Designing a minibinder against an immunity 22 family protein

The target is an immunity 22 family protein from Priestia koreensis.

Target sequence: MEKQGVVSIWLGTFASTQLLDEYTFISYDEEDDIKAPFFQDFRIDLLDVDDDFMEKEKIEKPSSSLSELLEGVSYDDIIVPQLNSTHLKRSYNTIILLYNYDYKERLRSVGNVDFIAAVHYK

Starting binder sequence: RQPPGAGLTPEILAGNAAVYDFFANARDLSDAELERRFQQLLAKYPQERVNKKARLLLRVFKKKYRQ

Predicted structure:
């Protein structure tokens, strides 16, 4: 659901930045042919998000450390300390952050992408 | 990687605010007044003056009133 001051965080594994960009793209076709693979996979209502408030990156070196994966994201000084008790069960090379969105769906994983947490950044 | 909101120019921010204000005030208006304000909104803020989400909101509203 749309929620000011909350960020929802996914981690994933992608072979290239181009594949990540294709996965997270939203096609706003006028004729109801909307294509939004990431958002459709996680059942995210496009009316609840703004993709101008998405931060995503494929990281060169895979890591199982949240602090390493999230280093340098916007508001990392607020976000990362809230995740100190979160343990990752595998390595990831990709981060996806949706700002002002609180992910409430039970579906936590699709393919190589896992929902990790929703935390406050304000 | 871009910080949240980095792609929003002052022009886009103004257009988006107008779209959100239209919907925030819509619930108490007659269909005639809604249609009048919607046409004024489109005339003042063409699609290039708003972001993708604002365009989706306008598209959903436009389809609702095609009936």
């Amino acid at each position: 659901m749309e929620k000011q001051g909350v960020v929802s965080i996914w981690l994933g594994t992608f072979a290239s930045t181009q594949l990540l960009d294709e996965y997270t793209f939203i096609s706003y076709d006028e004729e109801d042919d909307i294509k939004a693979p990431f958002f459709q996979d996680f059942r995210i209502d496009l009316l609840d998000v703004d993709d101008d408030f998405m931060e995503k990156e494929k990281i060169e070196k895979p890591s199982s450390s949240l602090s390493e994966l999230l280093e340098g994201v916007s508001y990392d000084d607020i976000i990362v300390p809230q995740l100190n008790s979160t343990h990752l069960k595998r390595s990831y090379n990709t981060i996806i952050l949706l700002y002002n969105y609180d992910y409430k769906e039970r579906l936590r994983s699709v393919g190589n992408v896992d929902f990790i947490a929703a935390v406050h950044y304000k | 990687r871009q910080p949240p909101g980095a792609g929003l120019t002052p022009e886009i921010l103004a257009g988006n605010a107008a779209v959100y204000d239209f919907f925030a005030n819509a619930r108490d208006l007659s269909d005639a007044e809604l249609e009048r304000r919607f046409q004024q909104l489109l005339a003042k803020y063409p699609q290039e003056r708003v972001n993708k989400k604002a365009r989706l909101l306008l598209r959903v509203f436009k389809k609702k009133y095609r009936q």

All structures and effects described here are computed predictions, not experimental measurements.

What happens when the first step changes the binder's glutamine 2 to asparagine and proline 3 to glycine? The predicted effect is negative. Both loop positions only graze the target before and after, but their neighbor Arg1 loses its salt bridge and packing with the target's Glu55. Trading rigid proline for flexible glycine may loosen the tip of the chain, though the two replacements cannot be judged separately.

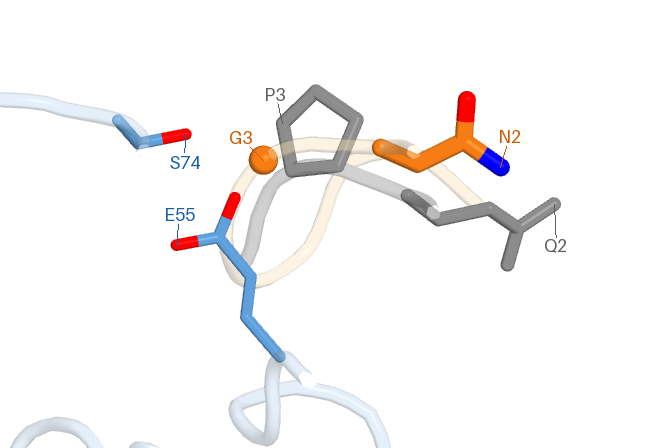
Glutamine 2 to asparagine and proline 3 to glycine beside the target's Glu55 and Ser74, with old side chains in gray, new ones in orange and target residues in blue. The close-ups each come from a single predicted structure, whose polar contacts are dashed; the text follows the consensus of the predictions, so the two can differ.

How do glutamine 2 to isoleucine and glutamine 47 to methionine fare together? Their predicted effect is negative, so the starting sequence remains the working design. Ile2 brushes the target's Met54 and Glu55 just as glutamine did, while loop position 47 gives up a faint touch on the target's Glu30. Such small changes do little to explain the result.

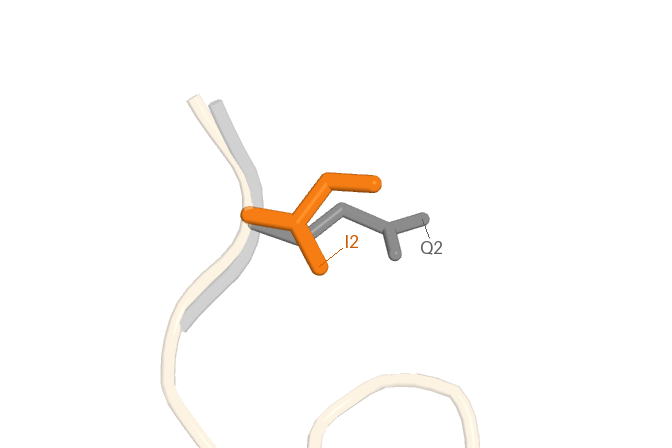
Glutamine 2 to isoleucine, with no target residue close enough to draw.

What about asparagine 51 to glycine with lysine 63 to arginine, both in the binder's third helix? The predicted effect is strongly negative, and the binder can no longer be placed reliably on the target. Asn51 had hydrogen bonded to the target's Asp50 and Asp52, whereas Lys63 only skimmed its Glu31. Glycine has no side chain for those bonds and tends to weaken helices, making it the likelier, though unproven, cause.

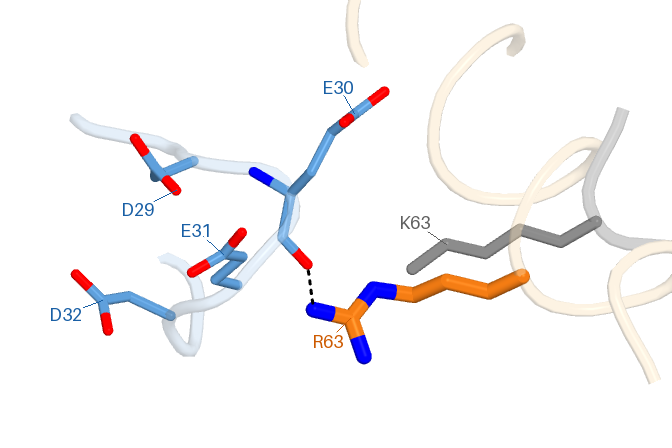
Lysine 63 to arginine near the target's Asp29, Glu30, Glu31 and Asp32.

What does glutamine 40 to glutamate do? The predicted effect is neutral, and the replacement is not kept. This position in the second helix makes no lasting contact with the target in either form, which probably explains why the added charge matters so little.

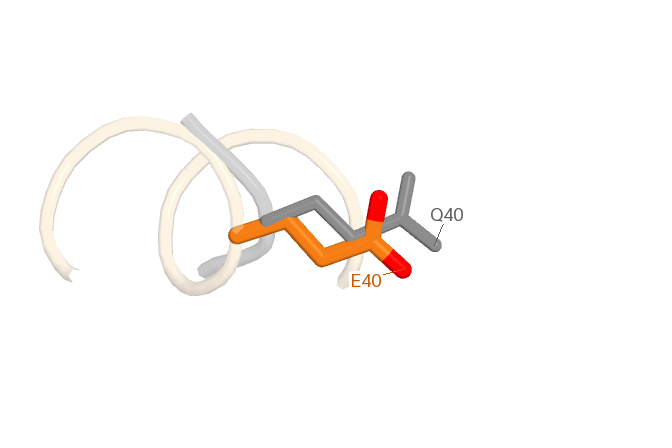
Glutamine 40 to glutamate, with no target residue within drawing range.

How does the third helix respond to changing lysine 52 to aspartate? The predicted effect is positive, and this becomes the working design. Lysine rested against the target's Tyr28, which aspartate hardly reaches, but the whole binder shifts. Its first helix now engages the target, with Leu13 against Phe53, Asn16 hydrogen bonded to Asp52 and Tyr20 against Leu47. Meanwhile, the binder's Asn51 loses its hydrogen bonds and its Leu8 leaves the target's Phe53. The gain seems to come from the new pose more than from any contact the aspartate makes.

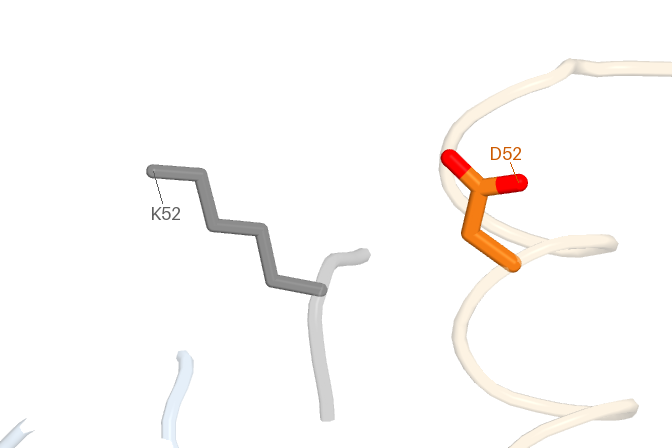
Lysine 52 to aspartate, with the old binder laid onto the new pose and no target residue near enough to draw.

What follows from changing phenylalanine 61 to arginine, farther along that helix? This step has a negative predicted effect. The phenyl ring lay against the target's Leu47, and arginine, a poor chemical match for leucine, finds no stable partner. The binder's Leu57 also loses the target's Leu46, and its Asn16 loses the bond to the target's Asp52. This patch appears to prefer a hydrophobic side chain.

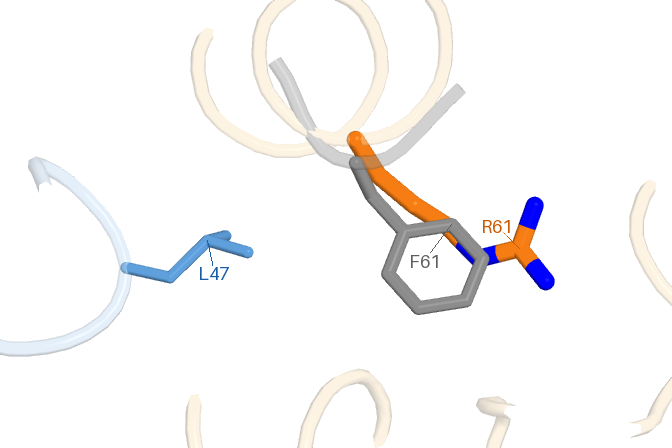
Phenylalanine 61 to arginine beside the target's Leu47.

And lysine 53 to proline? Here the predicted effect is strongly negative, with no trustworthy pose left. In the working design, Lys53 reaches from the third helix to form salt bridges with the target's Asp50, Asp51 and Asp52. Proline removes the positive charge facing that acidic loop and also interrupts a helix's backbone hydrogen bonding, so either could be responsible.

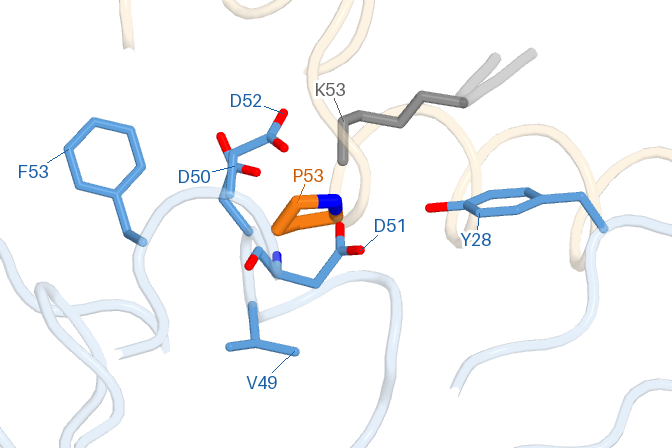
Lysine 53 to proline, laid onto the earlier design's pose, with the target's Tyr28 and Val49 through Phe53.

What if a step combines leucine 8 to methionine with lysine 53 to leucine? The pair has a strongly negative predicted effect and leaves the binder's placement uncertain. Leu8, in the opening loop, had leaned on the target's Asp52, and methionine is a fairly conservative substitute. Leucine at 53 suits a helix but cannot form salt bridges with the target's aspartates. That points toward the lost charge, although Met8 may contribute.

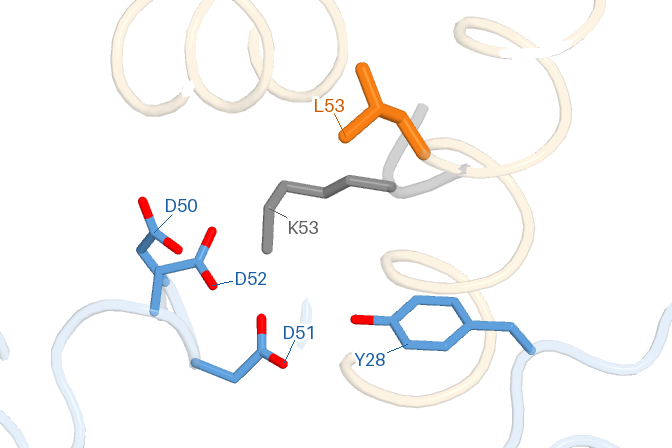
Lysine 53 to leucine, laid onto the earlier design's pose, near the target's Tyr28, Asp50, Asp51 and Asp52.

How does arginine 49 to tyrosine fare alongside lysine 53 to leucine? Again the predicted effect is strongly negative, and no dependable pose emerges. Arg49, also in the third helix, had formed a salt bridge with the target's Asp52. Together these replacements strip away the positive charges that met the acidic loop, a plausible reason for the result.

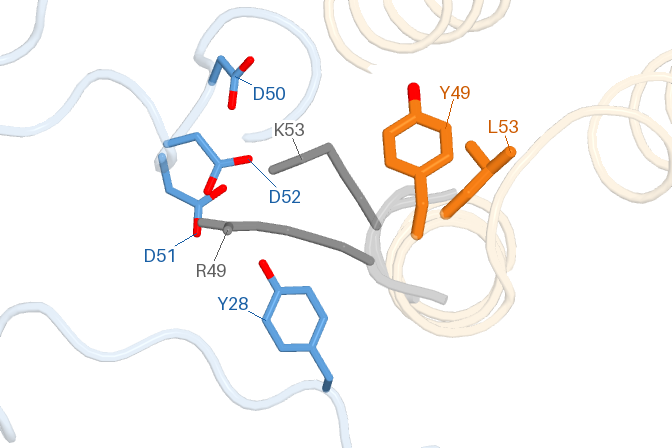
Lysine 53 to leucine and arginine 49 to tyrosine, laid onto the earlier design's pose, with the target's Tyr28, Asp50, Asp51 and Asp52.

What comes of changing asparagine 51 to glutamine? The predicted effect is positive, and Gln51 joins Asp52 in the working design. In this pose neither amide holds a contact with the target. Elsewhere, the binder's Leu8 regains the target's Phe53, while its Arg59 stops resting on the target's Glu30. Glutamine generally favors helices more than asparagine does, so it may steady the third helix, but the contacts alone do not settle the reason.

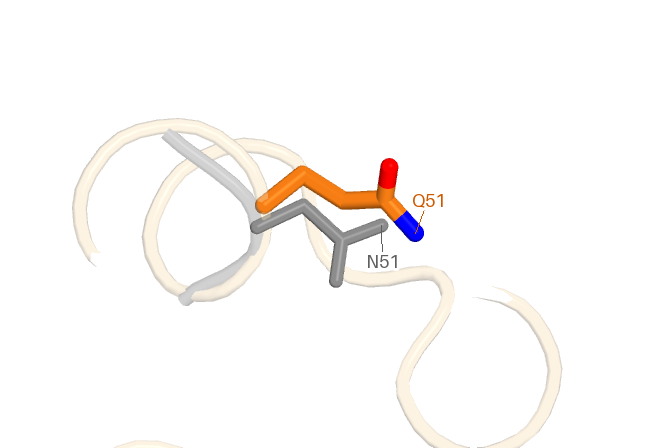
Asparagine 51 to glutamine, with no target residue close enough to show.

What is the result of glutamine 2 to glutamate plus arginine 49 to isoleucine? Together they have a strongly negative predicted effect. Ile49 makes no lasting contact where arginine had its salt bridge to the target's Asp52. Glu2 touches the target only lightly, but brings a negative charge near its Glu55, and the binder's Arg1 loses packing against the target's Glu57. Both replacements make the binder more negative opposite an acidic surface, so both may share the cost.

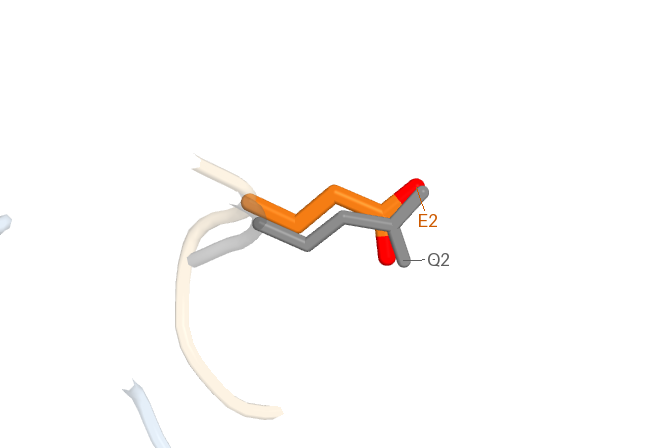
Glutamine 2 to glutamate, with no target residue in drawing range.

How does the binder take leucine 8 to tyrosine together with leucine 13 to glutamate? The predicted effect is strongly negative. Tyr8 keeps leucine's packing against the target's Asp52 and Phe53, and adds hydrogen bonds to its Asp50 and Asp52. Glu13, however, loses the contact that leucine made with the target's Phe53, and the binder's Arg1 loses a hydrogen bond to the backbone of the target's Gly72. A carboxylate seems ill suited to an aromatic ring flanked by acids, though the tyrosine may also hurt.

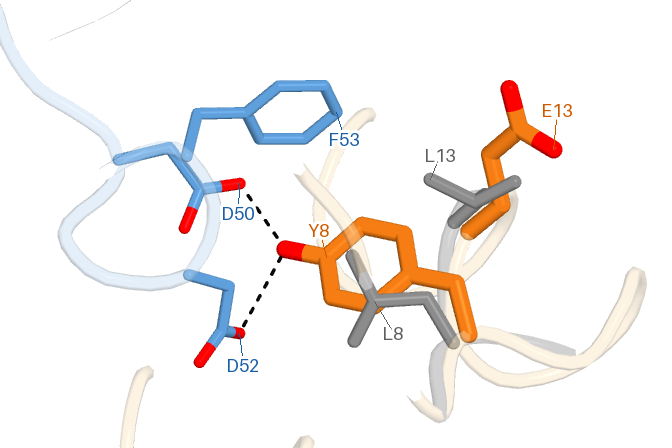
Leucine 8 to tyrosine and leucine 13 to glutamate near the target's Asp50, Asp52 and Phe53.

What does glutamine 47 to methionine do on its own? Its predicted effect is essentially nil, and it is left out. Neither side chain engages the target steadily from this loop. This hints that Ile2 was the costly half of the earlier pair, although the working design has changed since then.

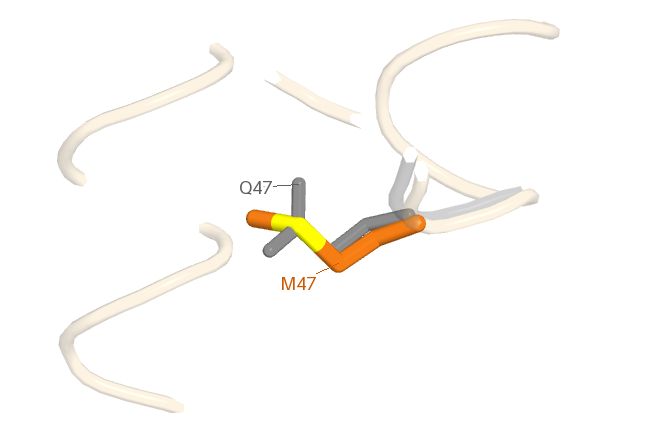
Glutamine 47 to methionine, with no target residue near enough to draw.

What about leucine 8 to glutamine? This replacement has a negative predicted effect. Glutamine stays against the target's Asp52 and hydrogen bonds to it, but gives up leucine's contact with the target's Phe53. The binder's Lys53 also loses its salt bridge to that aspartate. The new hydrogen bond apparently does not repay the lost nonpolar contact and charge pairing.

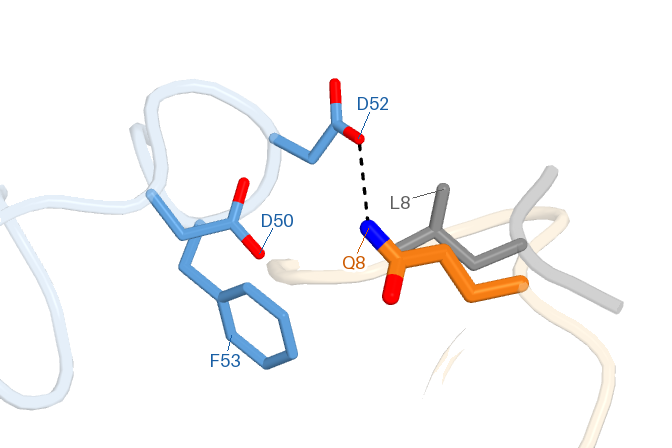
Leucine 8 to glutamine beside the target's Asp50, Asp52 and Phe53.

How does the opening loop respond to glycine 5 to asparagine? The predicted effect is strongly negative. Gly5 made a backbone-to-backbone hydrogen bond with the target's Asp52, whereas asparagine only brushes that residue. The binder's Arg1 also loses its salt bridge to the target's Glu55 and its packing against Glu55 and Val73. Glycine's small size and flexibility probably let the loop lie close to the target, with Arg1 in position.

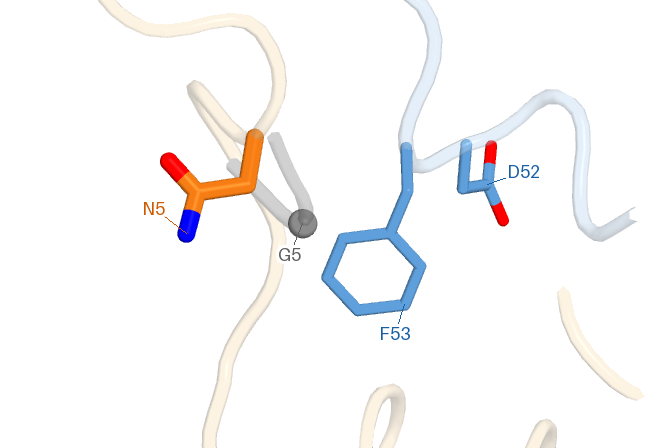
Glycine 5 to asparagine next to the target's Asp52 and Phe53.

What happens with glutamine 2 to arginine and leucine 8 to tyrosine? For this pair the predicted effect is strongly negative. Arg2 only skims the target's Glu55 and Ser74, and Arg1 loses its salt bridge to that glutamate. Tyr8 again sits against the target's Asp52 and Phe53, with a hydrogen bond to the aspartate. Both designs containing Tyr8 fare much worse, so its bulk may disturb the loop, but neither isolates it.

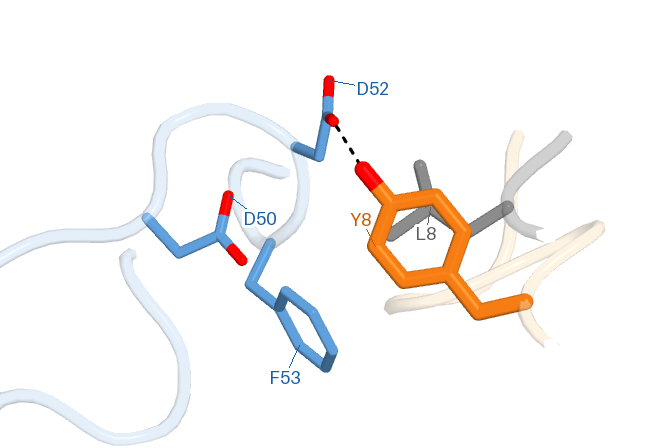
Leucine 8 to tyrosine with the target's Asp50, Asp52 and Phe53.

What if aromatics enter the third helix, through lysine 53 to tyrosine and arginine 59 to tryptophan? A strongly negative predicted effect follows, and the binder has no credible pose. Besides the salt bridges of Lys53, this step removes the side chain of Arg59, which lay against the target's Tyr28, hydrogen bonded to its Asp29 backbone and paired with its Asp32. Uncharged rings are probably poor substitutes opposite these acidic loops, though their separate costs are unknown.

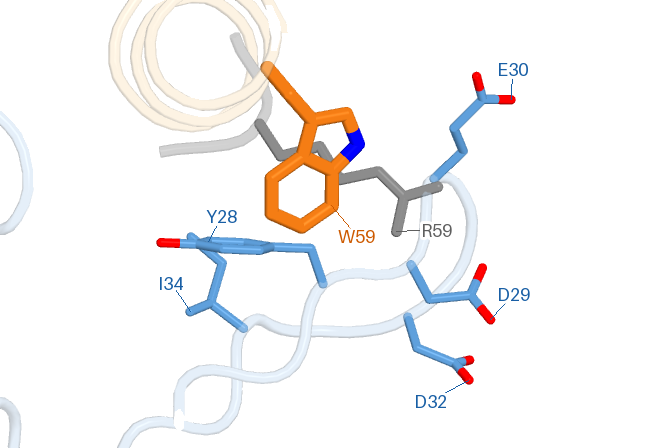
Arginine 59 to tryptophan near the target's Tyr28, Asp29, Glu30, Asp32 and Ile34.

How does glutamine 40 to glutamate fare in the current working design? Once more the predicted effect is neutral, and glutamine stays. Even in the shifted pose, neither residue has a lasting partner on the target.

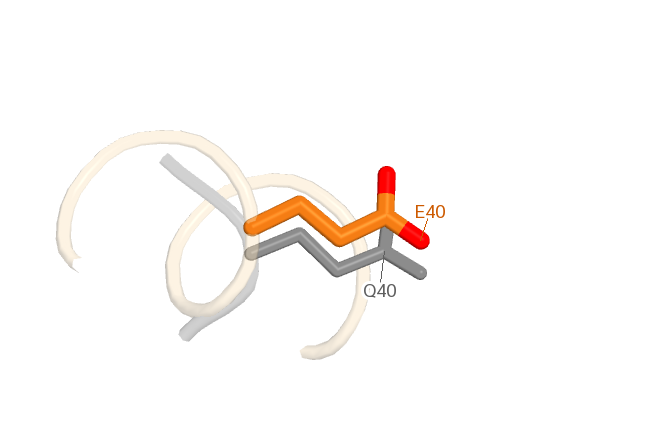
Glutamine 40 to glutamate, with no target residue close enough to appear.

And what of glutamine 40 to glutamate combined with aspartate 52 to lysine? The predicted effect is positive, and both replacements are kept. Glu40 still makes no steady contact and was neutral alone, so the restored lysine probably supplies the gain. Aspartate grazed the target's Tyr28, and lysine grazes both Tyr28 and Asp29. The binder's Lys53 gains a hydrogen bond to that tyrosine, while its Arg59 leaves the ring and bonds to the backbone of the target's Ser27. Aspartate helped earlier as the pose shifted, but with that pose established and Gln51 present, a positive charge may better suit the acidic surroundings.

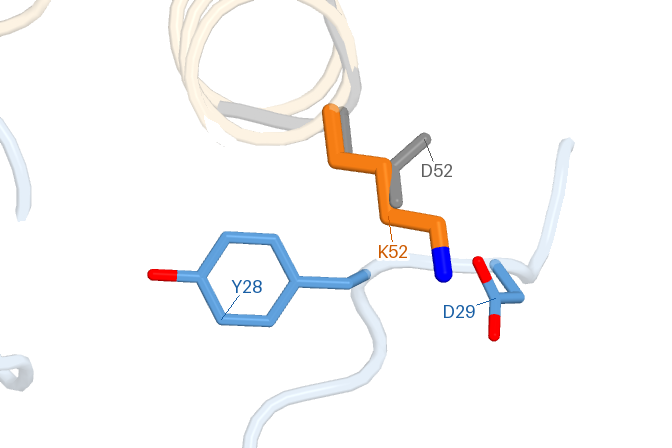
Aspartate 52 to lysine beside the target's Tyr28 and Asp29.

That step gives the best design of the run. It is predicted to be far better than the start and has a confidently modelled interface, yet differs only by glutamine 40 to glutamate and asparagine 51 to glutamine.

Final binder sequence: RQPPGAGLTPEILAGNAAVYDFFANARDLSDAELERRFQELLAKYPQERVQKKARLLLRVFKKKYRQ

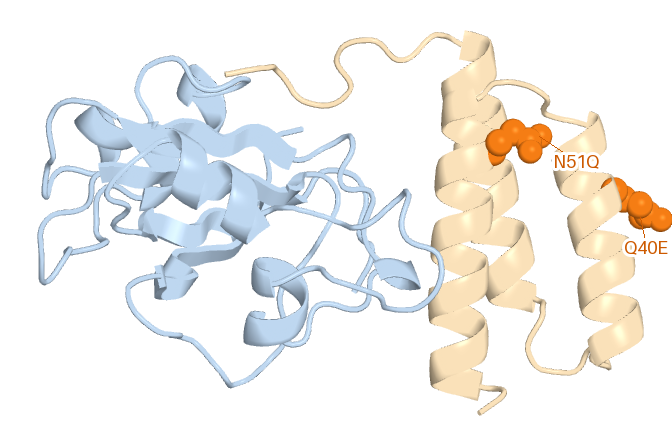
The final complex, with the target in pale blue, the binder in pale orange and side chains that differ from the start as orange spheres.

Against this target, the predictions favor positive charge facing the acidic loops. The binder's Lys53 meets the target's Asp50, Asp51 and Asp52, supported by Arg49, and every design replacing either fares much worse. The binder's Arg1 pairs with the target's Glu55 and Glu57, its Lys64 pairs with Asp45, and its Arg59 bonds to the backbone at Ser27 and Glu30, though none of these was replaced alone.

The predictions also favor hydrophobic side chains on two patches. The binder's Pro4, Leu8 and Leu13 cover the target's Phe53, while its Tyr20, Phe23, Leu57, Val60 and Phe61 gather around the target's Leu46 and Leu47. Glycine at binder position 5 appears to keep the opening loop seated, and glutamine is preferred to asparagine at 51 despite making no steady contact. The changes to avoid, on these predictions, are removing the charge at 49 or 53, putting polar or charged residues at 8, 13 or 61, and altering the opening loop in ways that pull Arg1 off its partners.